# Fitting an antibody to the helices of prefoldin subunit 1

A helical surface that mixes acidic, basic and hydrophobic side chains poses a chemical problem: a binder must cover the greasy parts while compensating every charge it removes from water. The target here, prefoldin subunit 1 from Galdieria, presents such a surface to an antibody Fv. All structures and binding changes below are computed, not measured.

Target sequence: MEETVGQLRKEDLQRLYELQRHIYTLASQIESLEREKRIKEITLQQLQASTHHKPTVYQSVGRLFVLEDYDTLISSLNKEMEILGEQIRTKQKLKSQFEAKWESSRLTSVPKT

Starting Fv: VH: EVQLVESGGGLVKPGGSLKLSCTASGFTFSDYDMSWVRQTPEKRLEWVAFISAGGALTYYPDTVKGRFTISRDNAENTLYLQMSSLKSEDTAIYYCAREEDNSFDYWGLGTTLTVSS VL: DIQMTQSPSSLSASLGGRVTITCKASQDILDIVAWYQHKPGKGPRLLIHYDFTLQPGIPSRFSGSGSGRDYSFSISNLEPEDVATYYCLQNYYGPSFGAGTKLELK

Structure prediction before any mutation:
């Protein structure tokens, strides 16, 4: 009886540890994705500010070529930020599910007085 | 009431193409991730495509990657599956499925694709 | 990809009886398993989603359990409407289904 209860507690604690590892991994992945998205946001702001201040510099040397690269670059940055946003949302959803399971398992694994 | 209605199935020769549609009603379509799942003649269920609520993120199993393209039009509440380079093993009933809590909580009735000479 | 090995492939049982279907995952799926009922001419019906939670409107005679790689689904007090094919789904490592279990009544 006592040995069976001890084994159940040990298995419950191991499961909680595994959940915590997965929660931590997801949190780390989310932070990395959020940083990548912020870098792209800053890059977009810098491109828009630079090009806005110097439109005439591109007229005589290759303005049409630069404008096509600019539009393509802006579109690519926006699309990449959308992908990152949806990746973050998907991982946050999974992380929340693991957090809920961790909390539920923690409460049922600890004896109450 | 949640409703998903698939259409566009039919008979196609190997190497051919076909586009399936799924019209959604009874829920805010743009809030939900969506998938296509098929049932083979052997009664196996196979997931074939995923698209995120906003449409920016898509995933496919290796069996269809490069041949199938999932898309959505959130303004028209419609999900699509463009299939090309069709093979006989793509013969199946194709279901539109809504994702919730790591599962497919609502499915349509399916539309049948037959790939045959 | 994760394989879900479902057994048995078919099953025959009496009204009012109890049946159990198992799915074994090729690796730990952290209880992210769902169970479906499928009848010809209809779409699959979600019965139980992750953490063994019954969908709203599903009778309590349906139940799920398991951990790690080993999962079970049971129907007690079998009724005629339970004649169907049943599937497990894991969706922790991208969705994959078990091969199905066809349930018939004697």
């Amino acid at each position: 009886m006592e040995e069976t209860v001890g084994q159940l507690r040990k298995e419950d604690l191991q499961r909680l540890y595994e959940l915590q590892r997965h929660i931590y991994t997801l949190a780390s992945q989310i932070e990395s994705l959020e940083r990548e998205k912020r870098i792209k946001e800053i890059t977009l702001q810098q491109l828009q500010a630079s090009t806005h201040h110097k439109p005439t510099v591109y007229q005589s040397v290759g303005r049409l070529f630069v404008l096509e690269d600019y539009d393509t670059l802006i579109s690519s940055l926006n699309k990449e930020m959308e992908i990152l946003g949806e990746q973050i949302r998907t991982k946050q959803k999974l992380k929340s599910q693991f957090e809920a399971k961790w909390e539920s398992s923690r409460l049922t694994s600890v004896p109450k007085t | 009431e949640v409703q998903l209605v698939e259409s566009g199935g039919g008979l196609v020769k190997p190497g051919g193409s076909l586009k399936l549609s799924c019209t959604a009603s009874g829920f805010t379509f743009s809030d939900y991730d969506m998938s296509w799942v098929r049932q083979t003649p052997e009664k196996r269920l196979e997931w074939v495509a995923f698209i995120s609520a906003g449409g920016a993120l898509t995933y496919y199993p290796d069996t269809v990657k490069g041949r199938f393209t999932i898309s959505r039009d959130n303004a028209e509440n419609t999900l699509y599956l463009q299939m090309s380079s069709l093979k006989s093993e793509d013969t199946a009933i194709y279901y539109c499925a809504r994702e919730e809590d790591n599962s497919f909580d609502y499915w349509g009735l399916g539309t049948t694709l037959t790939v045959s000479s | 990809d994760i394989q879900m090995t479902q057994s048995p492939s078919s099953l025959s049982a009496s009204l009012g009886g109890r049946v159990t279907i198992t799915c074994k995952a090729s690796q730990d799926i952290l209880d992210i398993v769902a169970w479906y009922q499928h009848k010809p001419g209809k779409g699959p019906r979600l019965l139980i989603h992750y953490d063994f939670t019954l969908q709203p409107g599903i009778p309590s005679r349906f139940s799920g359990s398991g951990s790690g790689r080993d999962y079970s689904f049971s129907i007690s007090n079998l009724e005629p409407e339970d004649v169907a094919t049943y599937y497990c789904l894991q969706n922790y490592y991208g969705p994959s289904f078990g091969a199905g279990t066809k349930l018939e009544l004697k």

HC and LC mark the binder's heavy and light chains, each numbered sequentially. Every round alters the running best, initially the starting Fv.

## Round 1

HC Asn102Ser with LC Asp31Glu, placed in the starting Fv, is predicted to favor binding.

In CDR-H3, the smaller serine keeps asparagine's hydrogen bond to target Gln97, and neighboring HC Asp101 adds a backbone hydrogen bond to that residue. In CDR-L1, the longer glutamate retains the salt bridge to target Lys101 but, in this model, loses the one to Arg15. A closer fit around Gln97 may explain the gain, though neither change is isolated. Both carry forward.

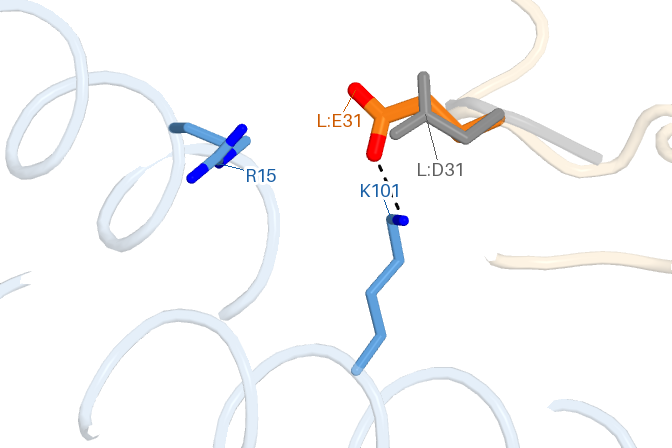
LC Asp31Glu, with the old side chain gray, the new one orange, and target Arg15 and Lys101 blue. Only one of the repeated predictions is pictured each time, with dashes for its possible hydrogen bonds; the text counts only contacts that most of the models share.

## Round 2

After HC Ala53Asp and HC Leu57Gln, predicted binding deteriorates sharply.

Both lie in CDR-H2, where Ala53 grazes target Glu86 and Arg89, and Leu57 rests against Glu86 and Gln87. The variant cannot be placed reliably, so its contacts are unknown. Aspartate may repel Glu86, and glutamine may pack less well than leucine. The running best stands.

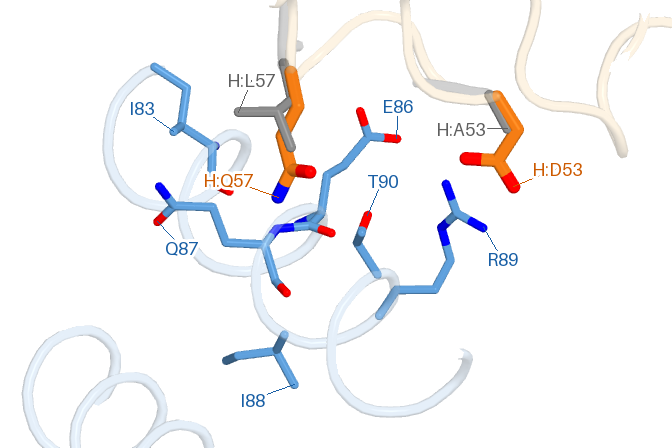
HC Leu57Gln and Ala53Asp, laid onto the earlier pose near target Glu86, Gln87 and Arg89.

## Round 3

HC Ala56Ser with HC Asp101Tyr is a large predicted regression from the running best.

HC Ala56 nestles against target Glu82, Ile83 and Glu86, while HC Asp101 has the backbone hydrogen bond to Gln97. No dependable complex emerges. A hydroxyl may suit alanine's niche poorly, or the bulky tyrosine may distort CDR-H3. Neither change is kept.

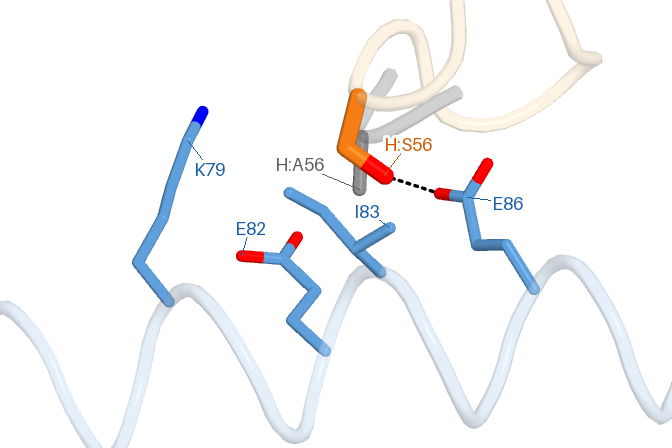
HC Ala56Ser beside target Lys79, Glu82, Ile83 and Glu86.

## Round 4

With HC Thr58Gln and LC Leu30Met, the modelled complex is likely tighter than with the running best.

LC Leu30 touches target His22 and Phe98; methionine keeps both and also reaches Leu19. LC Tyr92 regains its packing against His22. A longer, flexible side chain plausibly fills this largely hydrophobic patch better. HC position 58 makes no lasting contact before or after, although an indirect contribution remains possible. Both changes carry forward.

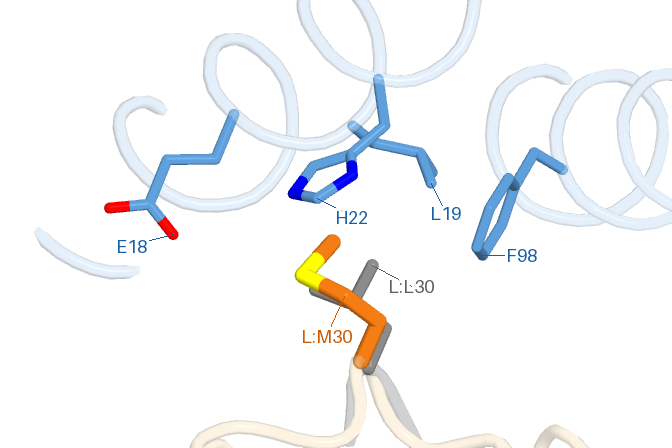
LC Leu30Met among target Glu18, Leu19, His22 and Phe98.

## Round 5

With LC Val33Ile and LC Gln55His, predicted engagement of the target remains about steady.

These positions, in CDR-L1 and CDR-L2 respectively, have no persistent contact with the target in either form, which fits the neutral result. Neither change is adopted in this round.

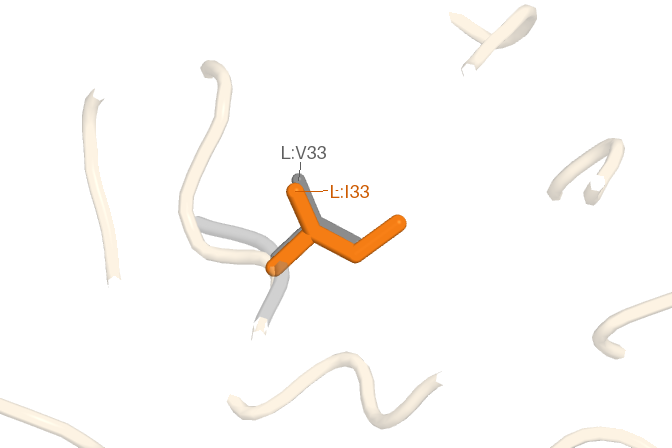
LC Val33Ile, with no target residue close enough to draw.

## Round 6

The variant bearing LC Gln55His and LC Gly94Leu is expected to bind about as strongly as the running best.

Leucine adds hydrophobic bulk to CDR-L3, but neither position engages the target steadily before or after. The extra surface apparently finds no partner, and the running best stays.

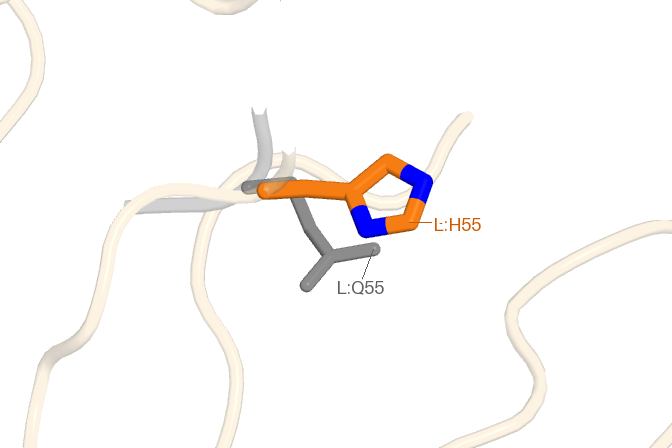
LC Gln55His, with no target residue within drawing range.

## Round 7

HC Ser103Ala with LC Gln55His, placed in the running best, seems favorable to predicted binding.

Neither position holds a steady target contact, so direct interactions do not explain the result. Elsewhere, LC Tyr50 gains packing against target Phe98 and Lys101, and LC Tyr92 against Leu94, while LC Glu31 stops packing against Lys101.

Since His55 appeared in two neutral pairs, a subtle reshaping of CDR-H3 by alanine is plausible, but alanine is not tested alone. Both changes carry forward.

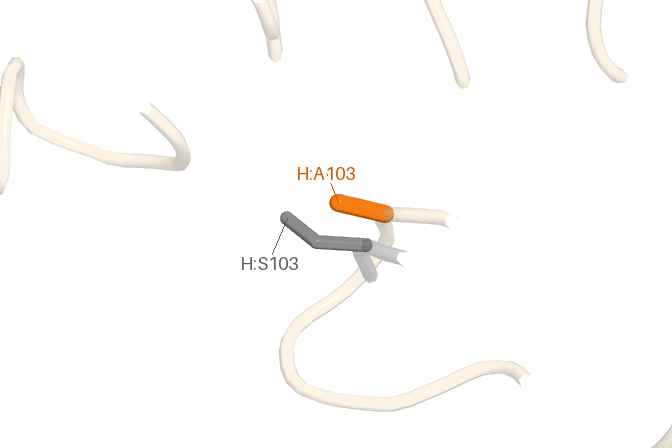
HC Ser103Ala, with no target residue near enough to show.

## Round 8

After HC Ser52Lys and LC Met30Leu, computed binding deteriorates greatly.

HC Ser52 hydrogen-bonds to target Glu86, and LC Met30 now spans Glu18, Leu19, His22 and Phe98. The variant has no trustworthy placement. Leucine was compatible with the starting interface, so suspicion falls mainly on lysine: despite its complementary charge, it may be too long for serine's place. Both are discarded.

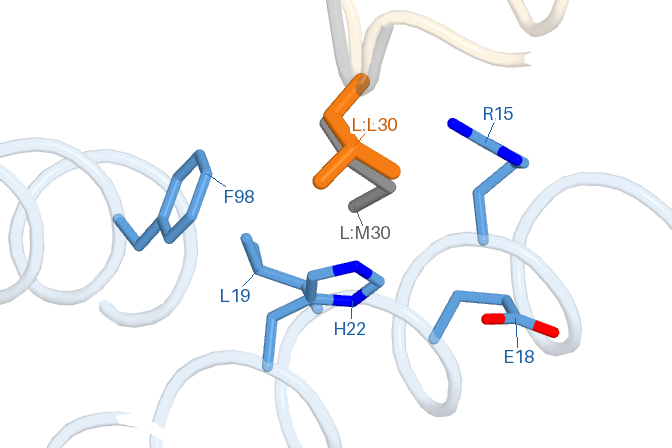
LC Met30Leu, laid onto the earlier pose beside target Glu18, Leu19, His22 and Phe98.

## Round 9

HC Ser52Gly with HC Leu57Phe marks a steep regression in predicted binding.

Glycine removes the hydroxyl available to target Glu86, while phenylalanine puts a rigid ring where leucine lay against Glu86 and Gln87. Either could unsettle CDR-H2, but the resulting structure is too uncertain to tell. The running best is unchanged.

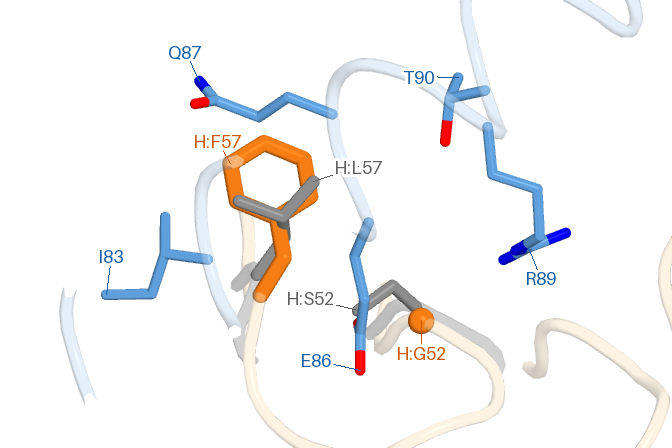
HC Leu57Phe and Ser52Gly near target Ile83, Glu86, Gln87 and Thr90.

## Round 10

With HC Leu57Phe and LC Tyr92Trp, the modelled complex is likely much looser.

HC Phe57 touches target Gln87 but loses leucine's contact with Glu86. LC Trp92 still meets target His22 and Phe98, but trades Leu94 for Leu19 and gives up tyrosine's hydrogen bond to His22. Backbone hydrogen bonds to target Arg89 and Gln97 also disappear. Despite some new packing elsewhere, the larger side chains seem to disturb polar pairing. Neither is retained.

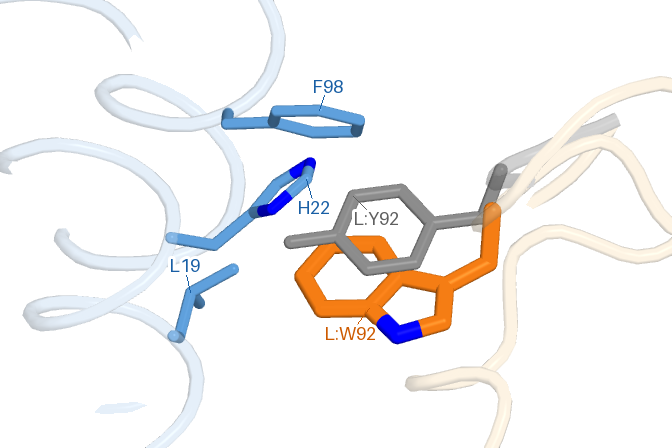
LC Tyr92Trp near target Leu19, His22 and Phe98, with the old binder laid onto the new pose.

## Round 11

With HC Asp33Trp and LC Asp28Met, predicted engagement fades markedly.

HC Asp33, in CDR-H1, forms salt bridges with target Arg89 and Lys93, and LC Asp28 pairs with Arg15. The variant yields no reliable arrangement, but uncharged replacements cannot form those bridges, a likely reason for the decline. Both aspartates stay.

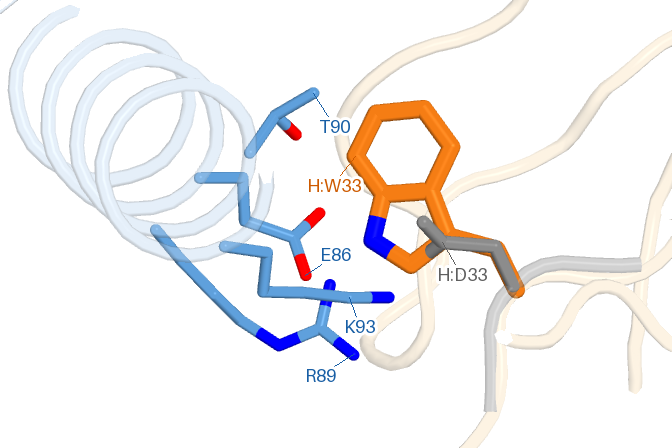
HC Asp33Trp, laid onto the earlier pose by target Glu86, Arg89, Thr90 and Lys93.

## Round 12

The variant bearing HC Ser52Arg and HC Ser102Leu is expected to bind far less strongly than the running best.

The serines hydrogen-bond to target Glu86 and Gln97 respectively; their replacements' contacts cannot be assigned. Arginine may crowd CDR-H2, and leucine lacks the polar group that both asparagine and serine offered Gln97. Both changes are dropped.

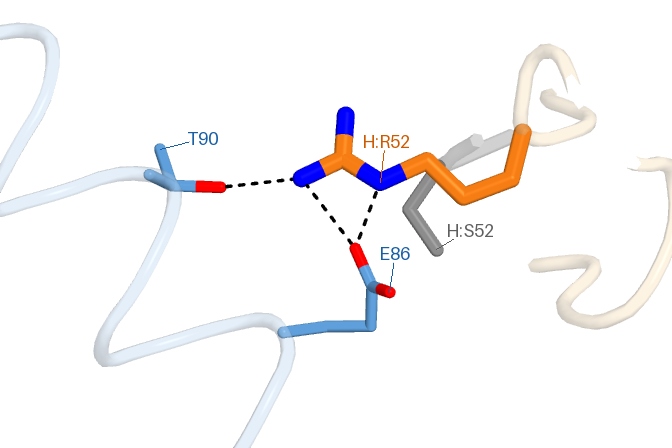
HC Ser52Arg beside target Glu86 and Thr90.

## Round 13

LC Ile32Tyr with LC Asp51Phe seems strongly unfavorable to predicted binding.

Tyrosine keeps isoleucine's contact with target Phe98, adds Leu94 and hydrogen-bonds to Gln97. Phenylalanine lies against target Gln97, Phe98 and Lys101 but forfeits the Lys101 salt bridge. Meanwhile, the heavy chain loses its bridge to Lys93 and backbone hydrogen bonds to Arg89 and Glu86. Added local contact apparently fails to repay the lost polar interactions. The running best stands.

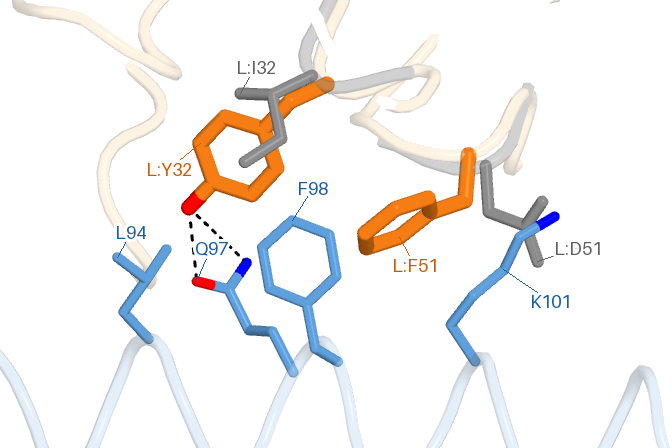
LC Ile32Tyr and Asp51Phe with target Leu94, Gln97, Phe98 and Lys101.

## Round 14

After HC Ala53Asn and LC Met30Thr, modelled binding deteriorates substantially.

Asparagine presses against target Arg89, which alanine only brushed. The short threonine keeps only Phe98, giving up target Glu18, Leu19 and His22, and the bridge from LC Asp28 to Arg15 also goes. Uncovering this patch is a plausible cost, though asparagine may contribute. Neither change is kept.

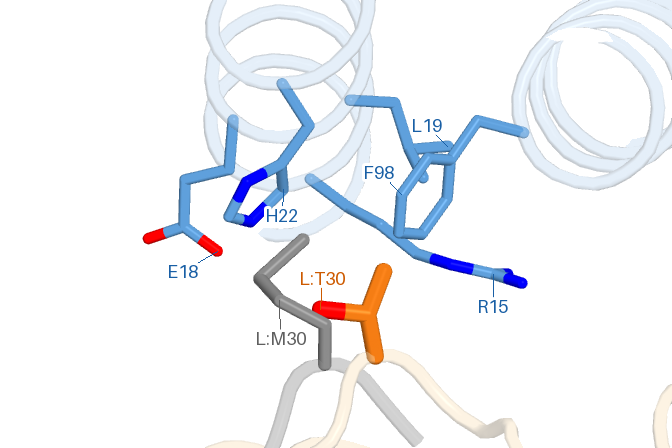
LC Met30Thr among target Arg15, Glu18, Leu19, His22 and Phe98.

## Round 15

HC Ala56Leu with LC Ile32Trp is a large computed regression from the running best.

Leucine preserves alanine's contacts, but adjacent HC Gly55 loses its backbone hydrogen bond to target Glu86. Tryptophan meets target Gln97 and Lys101 instead of Phe98, while LC Met30 loses His22 and gains a backbone hydrogen bond to Lys101. Bulk at either site may displace the loops. Both changes are set aside.

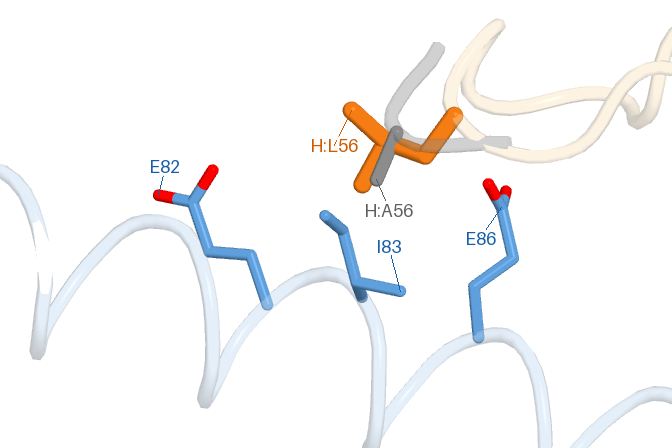
HC Ala56Leu against target Glu82, Ile83 and Glu86.

## Round 16

With LC Met30Leu and LC Asp51Asn, the complex is predicted to be far looser.

No credible binding geometry emerges. Leucine may cover less of the patch around target Leu19, while asparagine keeps aspartate's size but lacks the charge that pairs with Lys101. Since the starting interface accommodated leucine, the lost charge probably matters. Neither change carries forward.

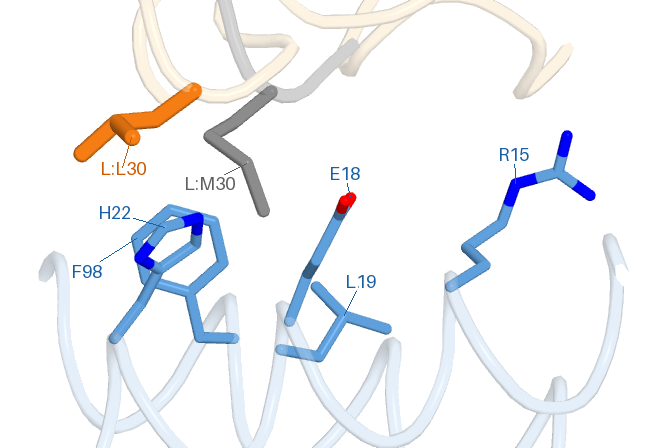
LC Met30Leu near target Arg15, Glu18, Leu19, His22 and Phe98.

## The resulting design

The overall best comes from round 7 and is predicted to bind far better than the start. It carries HC Thr58Gln, Asn102Ser and Ser103Ala, with LC Leu30Met, Asp31Glu and Gln55His.

Final Fv: VH: EVQLVESGGGLVKPGGSLKLSCTASGFTFSDYDMSWVRQTPEKRLEWVAFISAGGALQYYPDTVKGRFTISRDNAENTLYLQMSSLKSEDTAIYYCAREEDSAFDYWGLGTTLTVSS VL: DIQMTQSPSSLSASLGGRVTITCKASQDIMEIVAWYQHKPGKGPRLLIHYDFTLHPGIPSRFSGSGSGRDYSFSISNLEPEDVATYYCLQNYYGPSFGAGTKLELK

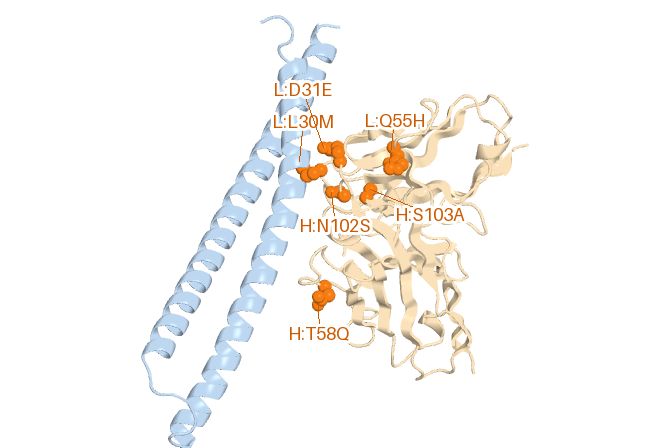
The final complex, with the target pale blue, the binder pale orange and side chains that differ from the start as orange spheres.

## What this target wants

Because changes come in pairs, preferences at single positions are inferences. The predictions favor acidic side chains opposite the target's basic ones: HC Asp33 for Arg89 and Lys93, LC Asp28 for Arg15, and LC Asp51 for Lys101. LC Glu31 bridges both Arg15 and Lys101 in the final model.

Around target Glu86, they favor a compact CDR-H2, with HC Ser52, Gly54, Gly55 and Ala56 supplying hydrogen bonds and Leu57 providing aliphatic packing. Target Gln97 suits a small polar partner such as HC Ser102. The patch formed by target Leu19, His22, Leu94 and Phe98 suits flexible LC Met30, supported by LC Ile32, Tyr50 and Tyr92.

The predictions disfavor neutralizing the paired acids, replacing HC Ser52, shortening LC Met30, or putting larger rings at positions that already fit.